Biochemist: The target is a DUF433 domain-containing protein, and the site is a largely helical surface rich in charged residues. Our binder is a nanobody, numbered sequentially along its chain.

Target: MAIQTSGVAETLLDEPHVEGRRISVLQLRDRVEEIGDTPPATAADYDLDLAAVYQALAYHHTHPEKMAAVREARQTQTDARREEIDANRPDGVTPP

Starting nanobody: EVQLVESGGGLVQPGGSLRLSCAASGFTLNDDFAIGWVRRAPGKGEELVARIGLDYGVTYYADSVKGRFTISADISKNTAYLQMNSLRVEDTAVYYCARGDEDRYLWSEYDIWGQGTLVTVSS

Structure prediction before any mutation:
């Protein structure tokens, strides 16, 4: 069952994003839930209403299969680019 | 061939300053990209220290460096910078710059990495 969350669209990016802005759901989710910035600080940095940040987070958590597909697509693109651009990944850095 | 080259590392005393540079070649820094600085200290894991998204100019700083470090980019010079002030012994690490798409925060999603530059803070 797809749950439509107010304030999220797919019209400006190939991913879910804040309505009217080229700011993806996943970029806001990662900043808050992976990097650990607060929703108010994140909203201030992007000049967004706090509600827009929470709507993006809610979208992520109510659409887990959609969001997993977006993450997978990003990884496929990154892998393809690295094959084209001689891998200069530092030996001491191991991405998760 | 695309690459990022870090420079500006060195030995500095506590309280000192350094400016790291991350020069891009083979591609143009533009609003499609973000530049991040990741550091790895001996015996510690990797830490995203600072990041700038070039579309909106939005910056991120780890709590450990807020108020002391400033990330910037000069598109006309195709270079990003990390200004490090009030350096502490715990800032000792190899510092790497990396490029990803502007909306990427996870370093596993960055596609170009530099070779790293060593910063040693010691009296």
């Amino acid at each position: 069952m797809a749950i439509q969350t107010s304030g999220v669209a797919e019209t400006l990016l190939d991913e879910p994003h804040v309505e009217g802005r080229r700011i993806s759901v996943l970029q806001l989710r990662d900043r808050v839930e992976e990097i650990g910035d607060t929703p108010p600080a994140t909203a201030a940095d992007y000049d967004l209403d706090l509600a827009a940040v929470y709507q993006a987070l809610a979208y992520h958590h109510t659409h887990p299969e959609k969001m997993a597909a977006v993450r997978e697509a990003r990884q496929t693109q990154t892998d393809a680019r690295r094959e084209e651009i001689d891998a200069n990944r530092p030996d001491g850095v191991t991405p998760p | 061939e695309v690459q990022l080259v870090e420079s500006g590392g060195g030995l500095v005393q506590p309280g000192g300053s350094l400016r790291l540079s991350c020069a891009a070649s083979g591609f143009t820094l533009n609003d499609d990209f973000a530049i991040g600085w990741v550091r790895r200290a001996p015996g510690k894991g990797e830490e995203l220290v600072a990041r700038i998204g070039l579309d909106y100019g939005v910056t991120y700083y780890a709590d450990s460096v807020k108020g002391r470090f400033t990330i910037s980019a000069d598109i006309s010079k195709n270079t990003a910078y990390l200004q490090m002030n009030s350096l502490r012994v715990e800032d000792t690490a190899v510092y790497y710059c990396a490029r990803g798409d502007e909306d990427r925060y996870l370093w596993s999603e960055y596609d170009i990495w530099g070779q790293g530059t060593l910063v040693t803070v010691s009296s």

Structural biologist: The structures and outcomes here are all computed, not measured. Each step is compared with the baseline, the best design so far, and only improvements carry forward.

Biochemist: In the binder's CDR2, Val58 rests against the target's Asp45 and Tyr46, and Thr59 has a backbone hydrogen bond to Arg31. How's binding affected by Val58→Tyr with Thr59→Gln?

Structural biologist: Negatively, the predictions say. No reliable pose emerges. Tyrosine may be too bulky there, but either mutation could be responsible.

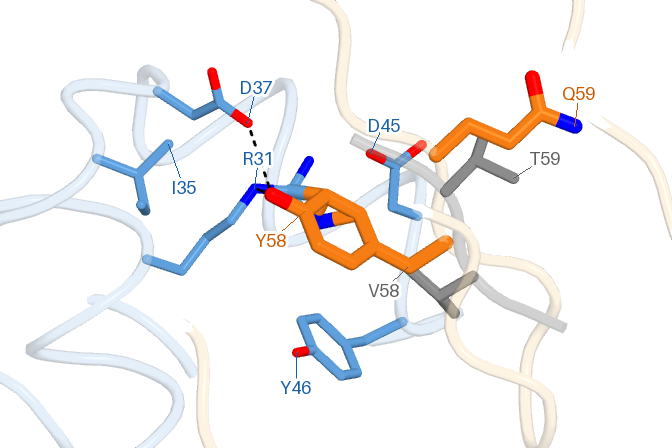
Val58→Tyr and Thr59→Gln near target Arg31, Asp45 and Tyr46, with old side chains gray, new ones orange and target residues blue. Each close-up shows one of several predicted models, with close polar atoms joined by dashes; only those that persist from model to model count as bonds in the text.

Biochemist: In CDR3, Tyr105 contacts target Gln27, Arg31 and Ile35, hydrogen-bonding to Arg31 and Tyr46, while Ser108 grazes Gln75 and Thr78. Would Tyr105→Asp with Ser108→Tyr strengthen the grip?

Structural biologist: No, the predicted grip weakens. The binder's placement is uncertain, though losing such a well-connected ring is a plausible cause.

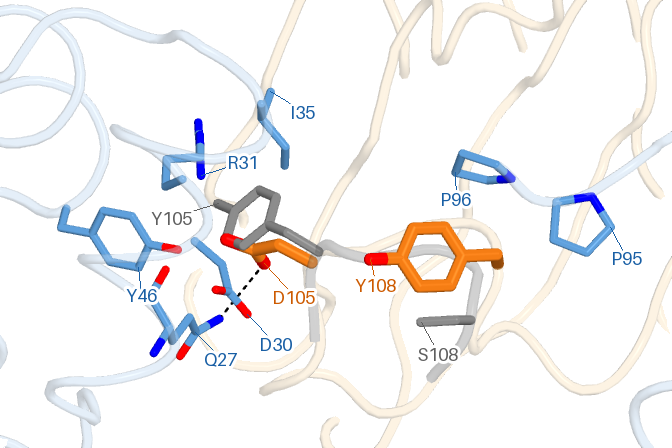
Tyr105→Asp and Ser108→Tyr, with target Gln27, Arg31, Ile35 and Tyr46.

Biochemist: CDR2's Arg51 brushes target Tyr46, and CDR3's Asp101 forms a salt bridge with Arg81. So if I introduce Arg51→Trp and Asp101→Gln, does binding go down?

Structural biologist: No, it's predicted to hold steady. The pose shifts, leaving Trp51 just reaching Arg31 and Gln101 just reaching Arg81. New packing on target Val93 and Thr94 may offset the lost bridge.

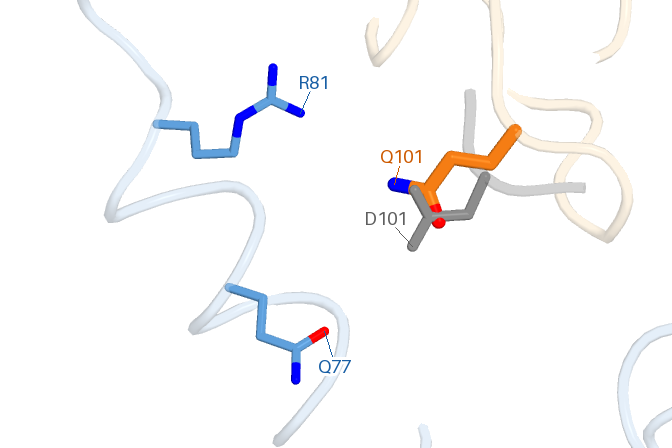
Asp101→Gln beside target Gln77 and Arg81.

Biochemist: In CDR3, Asp103 touches target Gln27 and pairs with Arg74, but sits near the like-charged Glu15. Leu106 lies against Asp30 and Glu34. How's binding affected by Asp103→Tyr with Leu106→Tyr?

Structural biologist: It isn't, really, as modelled. In a shifted pose, Tyr103 meets Leu13, hydrogen-bonds to Arg22 and has a backbone bond with Arg74, while Tyr106 only skims Glu34. Gains and losses seem to cancel.

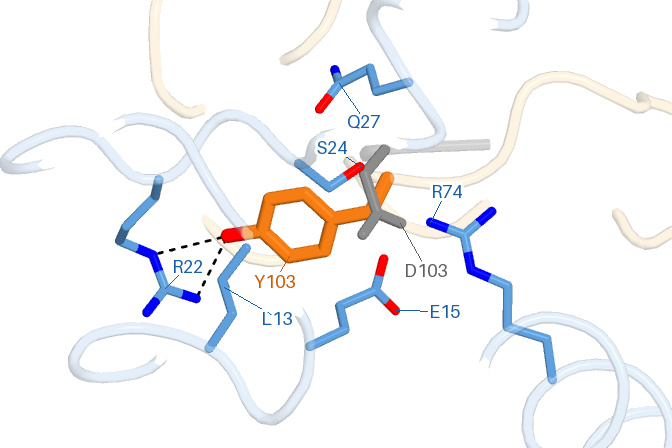
Asp103→Tyr among target Leu13, Arg22 and Arg74.

Biochemist: CDR3's Trp107 leans on target Pro96. Would Trp107→Pro strengthen the grip?

Structural biologist: Yes, predicted binding strengthens, and this becomes the baseline. Pro107 hardly contacts the target, just brushing Arg82. Elsewhere, binder Lys66 gains a salt bridge to Asp37, and binder Tyr56 leaves Ile23. Proline restricts the backbone, so it may hold the loop in a useful shape.

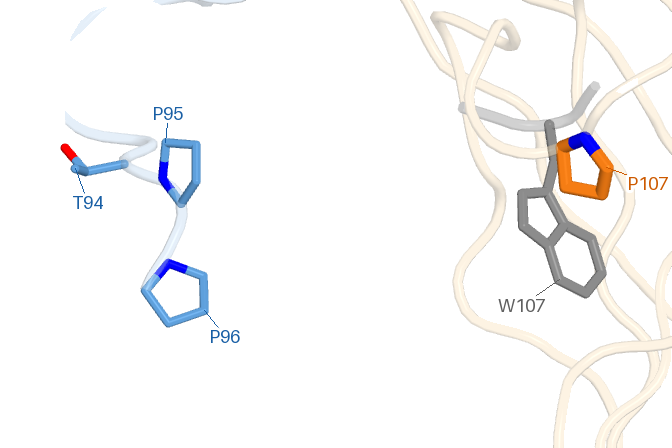
Trp107→Pro near target Thr94, Pro95 and Pro96.

Biochemist: Ser108 now grazes target Gln75, Thr78 and Arg82. CDR3's Asp111 lies against Arg81 and Ile85, forming a salt bridge with the arginine. If I introduce Ser108→Gln and Asp111→Gln, does binding go down?

Structural biologist: Yes, it's expected to drop. Gln108 adds a backbone hydrogen bond to Arg82, and Gln111 contacts Thr78 and Arg81. Losing the charge pair may outweigh that.

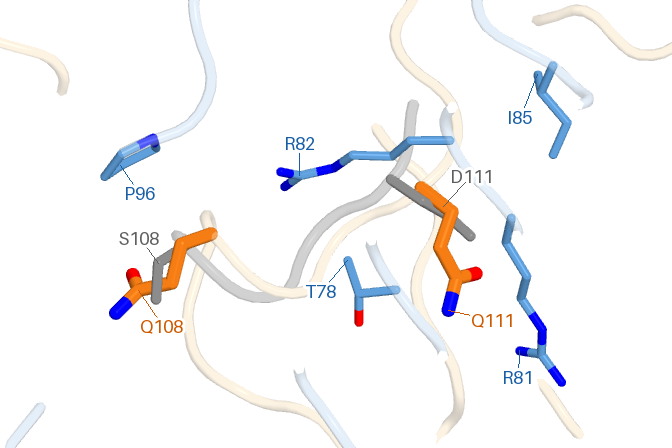
Ser108→Gln and Asp111→Gln, with target Thr78, Arg81 and Arg82.

Biochemist: CDR3's Arg104 lies against target Arg74 despite their like charges, and hydrogen-bonds to Gln77 and Thr78. Leu106 covers Asp30 and Glu34. How's binding affected by Arg104→Tyr with Leu106→Pro?

Structural biologist: Very negatively, in the prediction, with no dependable pose. Tyrosine may miss arginine's hydrogen bonds, or consecutive prolines may distort the loop.

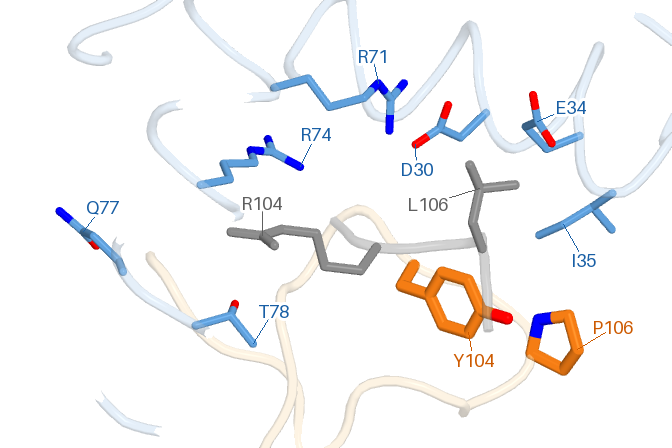
Arg104→Tyr and Leu106→Pro near target Asp30, Glu34, Arg74 and Gln77.

Biochemist: Asp103 pairs with target Arg74, and Tyr105 hydrogen-bonds to Arg31 and Tyr46. Would Asp103→Tyr with Tyr105→His strengthen the grip?

Structural biologist: No, the modelled grip weakens greatly. Tyr103 spreads over Leu13, Glu15, Ser24 and Gln27, while His105 rests on Ile35 without the old hydrogen bonds. Tyr103 is tolerated alongside Tyr106, so the smaller ring at 105 is the likelier cause.

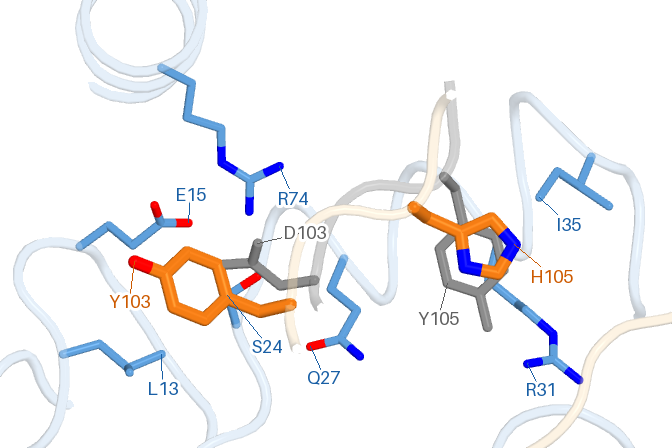
Asp103→Tyr and Tyr105→His among target Leu13, Gln27, Arg31 and Ile35.

Biochemist: CDR2's Tyr56 now lacks a consistent partner, and CDR3's Arg99 sits near the target's positive Arg81. If I introduce Tyr56→Trp and Arg99→Tyr, does binding go down?

Structural biologist: Yes, computed binding drops. Trp56 brushes target Arg21, and Tyr99 makes no lasting contact. Removing a repulsion ought to help, so the contacts don't explain this.

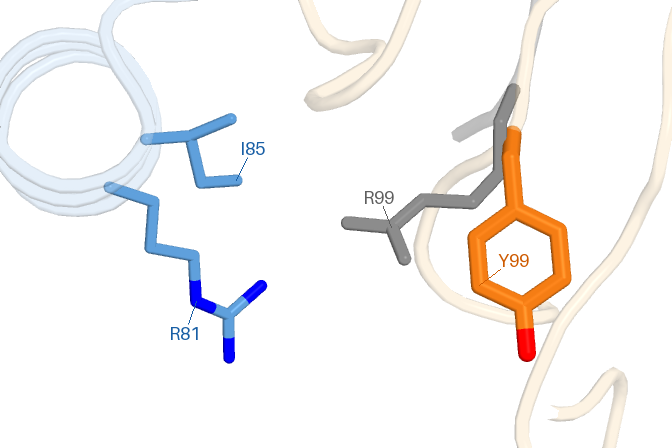
Arg99→Tyr near target Arg81 and Ile85.

Biochemist: Thr59 now only skims target Arg31 and Asp45, while Asp111 pairs with Arg81. How's binding affected by Thr59→Tyr with Asp111→Tyr?

Structural biologist: Negatively, by a large predicted margin. Tyr59 stays peripheral, and Tyr111 lies on Arg81 and Ile85 without the salt bridge. That again suggests the charge matters, although neither mutation is isolated.

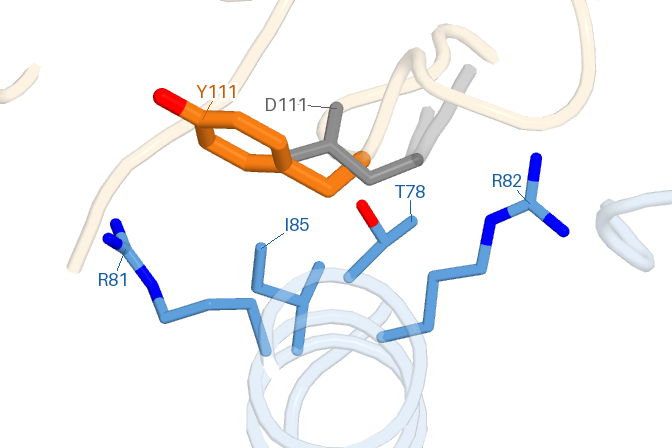
Asp111→Tyr beside target Arg81 and Ile85.

Biochemist: Val58 sits against target Asp45 and Tyr46, and Asp103 engages Gln27 and Arg74. Would Val58→Ala with Asp103→Gly strengthen the grip?

Structural biologist: No, it's expected to weaken. Ala58 scarcely reaches Arg31 and Asp45, and Gly103 only grazes its former partners. Either the lost packing or the lost bridge could account for it.

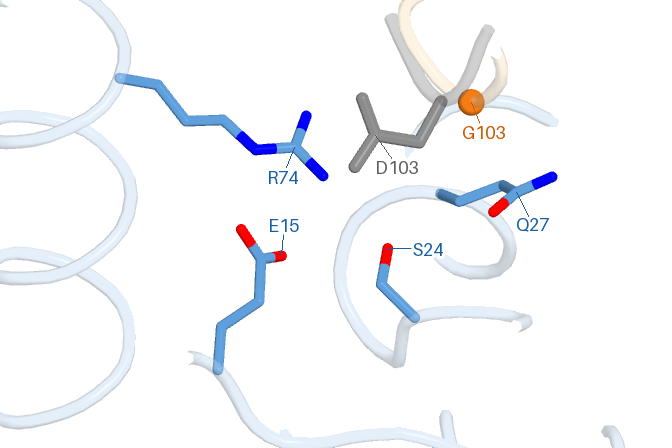
Asp103→Gly near target Gln27 and Arg74.

Biochemist: Take Val58 again, on Asp45 and Tyr46, and Ser108, lightly touching Gln75, Thr78 and Arg82. If I introduce Val58→Pro and Ser108→Glu, does binding go down?

Structural biologist: Yes, it drops in the prediction. Pro58 keeps valine's partners and Glu108 adds a backbone hydrogen bond to Arg82, so the contacts offer no clear reason.

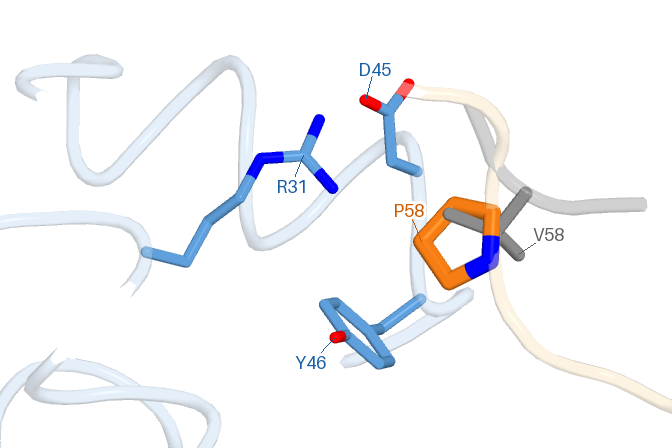
Val58→Pro beside target Arg31, Asp45 and Tyr46.

Biochemist: How's binding affected by Asp103→Gly alone, at the position that pairs with target Arg74?

Structural biologist: Hardly at all, as computed. Gly103 skims Ser24, Gln27 and Arg74, while binder Arg104 gains a hydrogen bond to Arg74's backbone. The bridge looks dispensable, perhaps because repulsion from Glu15 goes too. That points to Ala58 as the liability in the earlier pair.

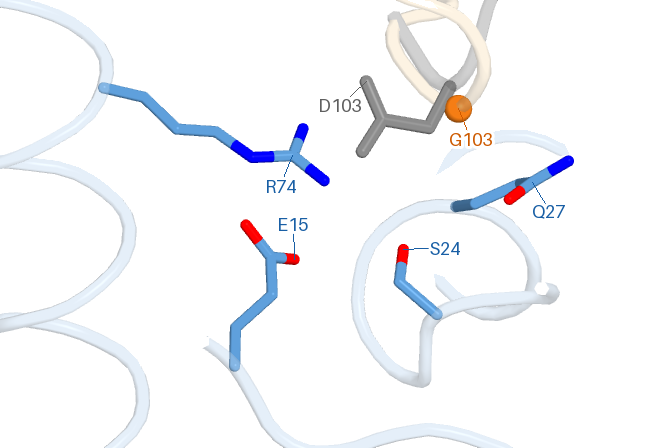
Asp103→Gly with target Glu15, Ser24, Gln27 and Arg74.

Biochemist: Tyr56 has no regular contact, and Leu106 rests on target Asp30 and Glu34. Would Tyr56→Leu with Leu106→Gly strengthen the grip?

Structural biologist: No, the predicted grip is far weaker, and the pose is unresolved. Glycine may both remove packing and loosen CDR3, though Leu56 could contribute.

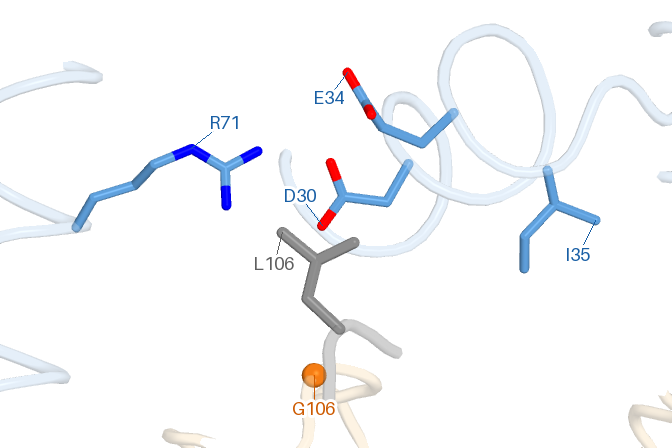
Leu106→Gly near target Asp30, Glu34 and Ile35.

Biochemist: CDR3's Glu109 forms salt bridges with target Arg71 and Arg74, close to Asp30, which Leu106 touches. If I introduce Leu106→Ile and Glu109→Lys, does binding go down?

Structural biologist: Yes, modelled binding drops sharply, with no trustworthy pose. I'd suspect the positive lysine facing arginines more than the conservative isoleucine.

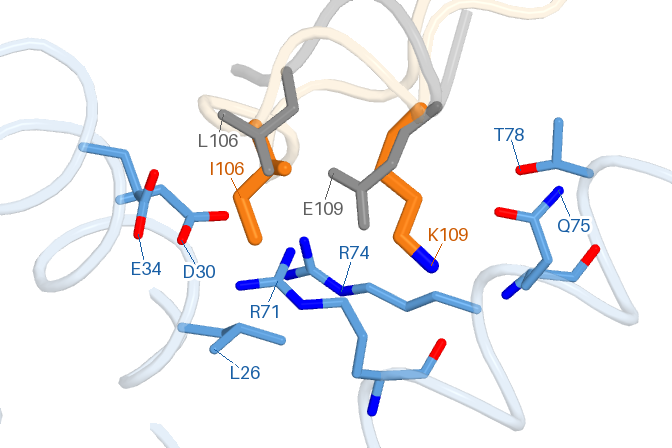
Glu109→Lys and Leu106→Ile laid onto the baseline's pose, near target Asp30, Glu34, Arg71 and Arg74.

Biochemist: CDR3's Tyr110 makes a backbone hydrogen bond to target Arg82. How's binding affected by Tyr110→Gln?

Structural biologist: Very negatively, by prediction. Gln110 keeps that bond, but the pose moves. The contacts don't account for the loss; perhaps the ring supports the loop's own fold.

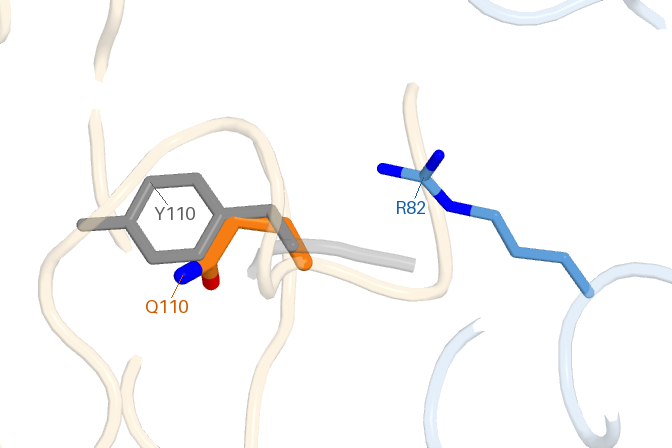
Tyr110→Gln beside target Arg82.

Biochemist: Ser108 brushes target Gln75, Thr78 and Arg82, and Asp111 holds Arg81 and Ile85. Would Ser108→Asn with Asp111→Gly strengthen the grip?

Structural biologist: No, it's computed to weaken severely. Asn108 keeps serine's light contacts, while Gly111 gives up both the bridge and close packing, probably the greater cost.

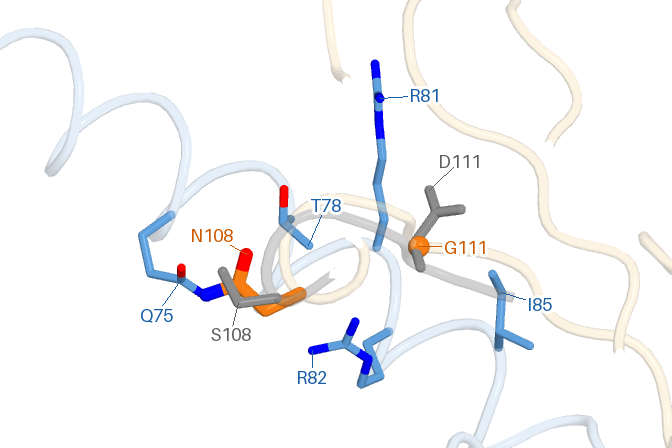
Asp111→Gly and Ser108→Asn among target Thr78, Arg81, Arg82 and Ile85.

Biochemist: Asp103 pairs with target Arg74, while Tyr105 engages Gln27, Arg31 and Tyr46. If I introduce Asp103→Gly and Tyr105→Trp, does binding go down?

Structural biologist: No, predicted binding goes up, and both mutations enter the baseline. Gly103 makes only faint contacts, while Trp105 lies against Arg31 and hydrogen-bonds to Tyr46. Since Gly103 alone is neutral, tryptophan probably supplies the gain: its broad ring suits an arginine neighbour and can still donate a hydrogen bond.

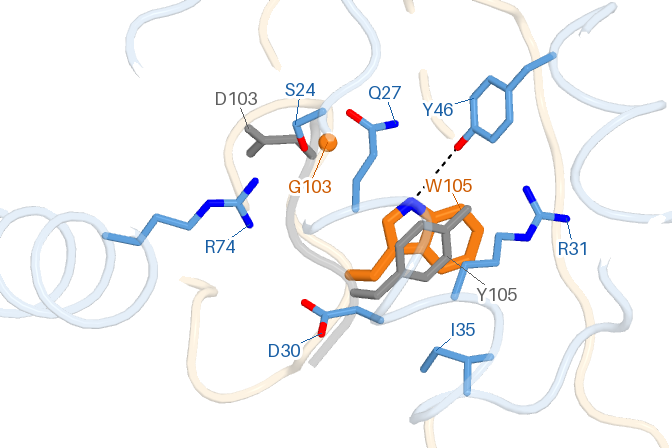
Tyr105→Trp and Asp103→Gly near target Gln27, Arg31, Tyr46 and Arg74.

Biochemist: Val58 contacts target Asp45 and Tyr46, and Gly103 grazes Gln27 and Arg74. How's binding affected by Val58→Ile with Gly103→Asp?

Structural biologist: Positively, as modelled, so both carry forward. Ile58 keeps the same partners, and Asp103 regains its packing on Gln27 and bridge to Arg74. Given the earlier indifference at 103, isoleucine's extra carbon may be filling space better, though it isn't isolated.

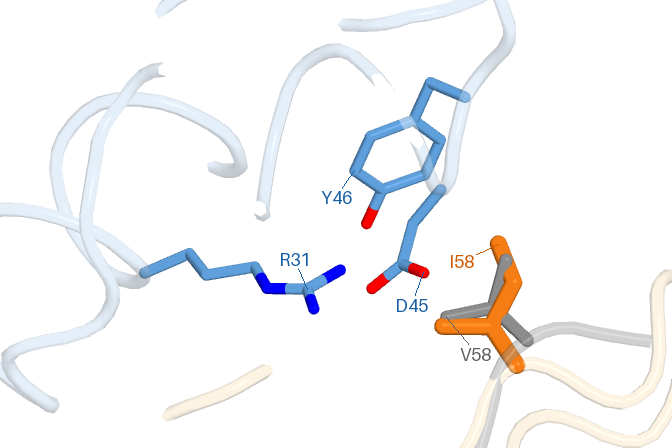
Val58→Ile beside target Arg31, Asp45 and Tyr46.

Biochemist: Which design ranks best overall?

Structural biologist: That one, with predicted binding far better than the start's. It carries Val58→Ile, Tyr105→Trp and Trp107→Pro.

Its sequence: EVQLVESGGGLVQPGGSLRLSCAASGFTLNDDFAIGWVRRAPGKGEELVARIGLDYGITYYADSVKGRFTISADISKNTAYLQMNSLRVEDTAVYYCARGDEDRWLPSEYDIWGQGTLVTVSS

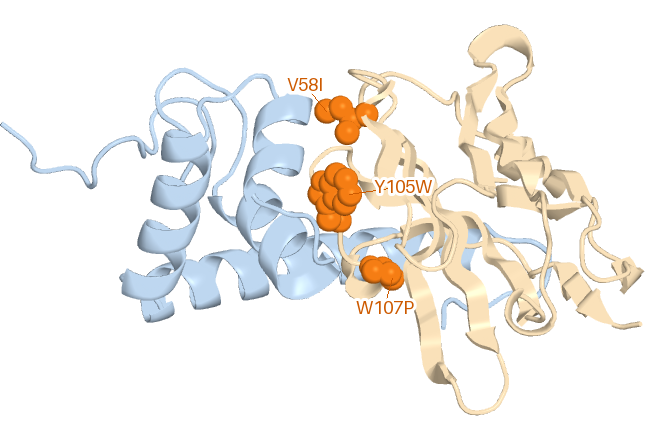
The whole final complex, target pale blue and binder pale orange, with side chains that differ from the start as orange spheres.

Biochemist: So what does this target want from a binder?

Structural biologist: The predictions favor an interface carried by CDR3. Against one part of the site, that means a large aromatic hydrogen-bond donor at 105 for target Arg31, Ile35 and Tyr46, and a substantial side chain such as leucine at 106 over Asp30 and Glu34. CDR2 adds a branched hydrophobic residue at 58 on Asp45 and Tyr46.

Along the arginine-rich helix, they favor acids at 109, for Arg71 and Arg74, and at 111, for Arg81, whereas those at 101 and 103 look replaceable. Proline at 107 and tyrosine at 110 are preferred, possibly for loop shape.

They argue against shrinking 58 or 105, putting glycine or proline at 106, reversing the charge at 109, removing the ring at 110 or neutralizing 111. Most of those warnings come from paired mutations, so the blame on any one position remains an inference.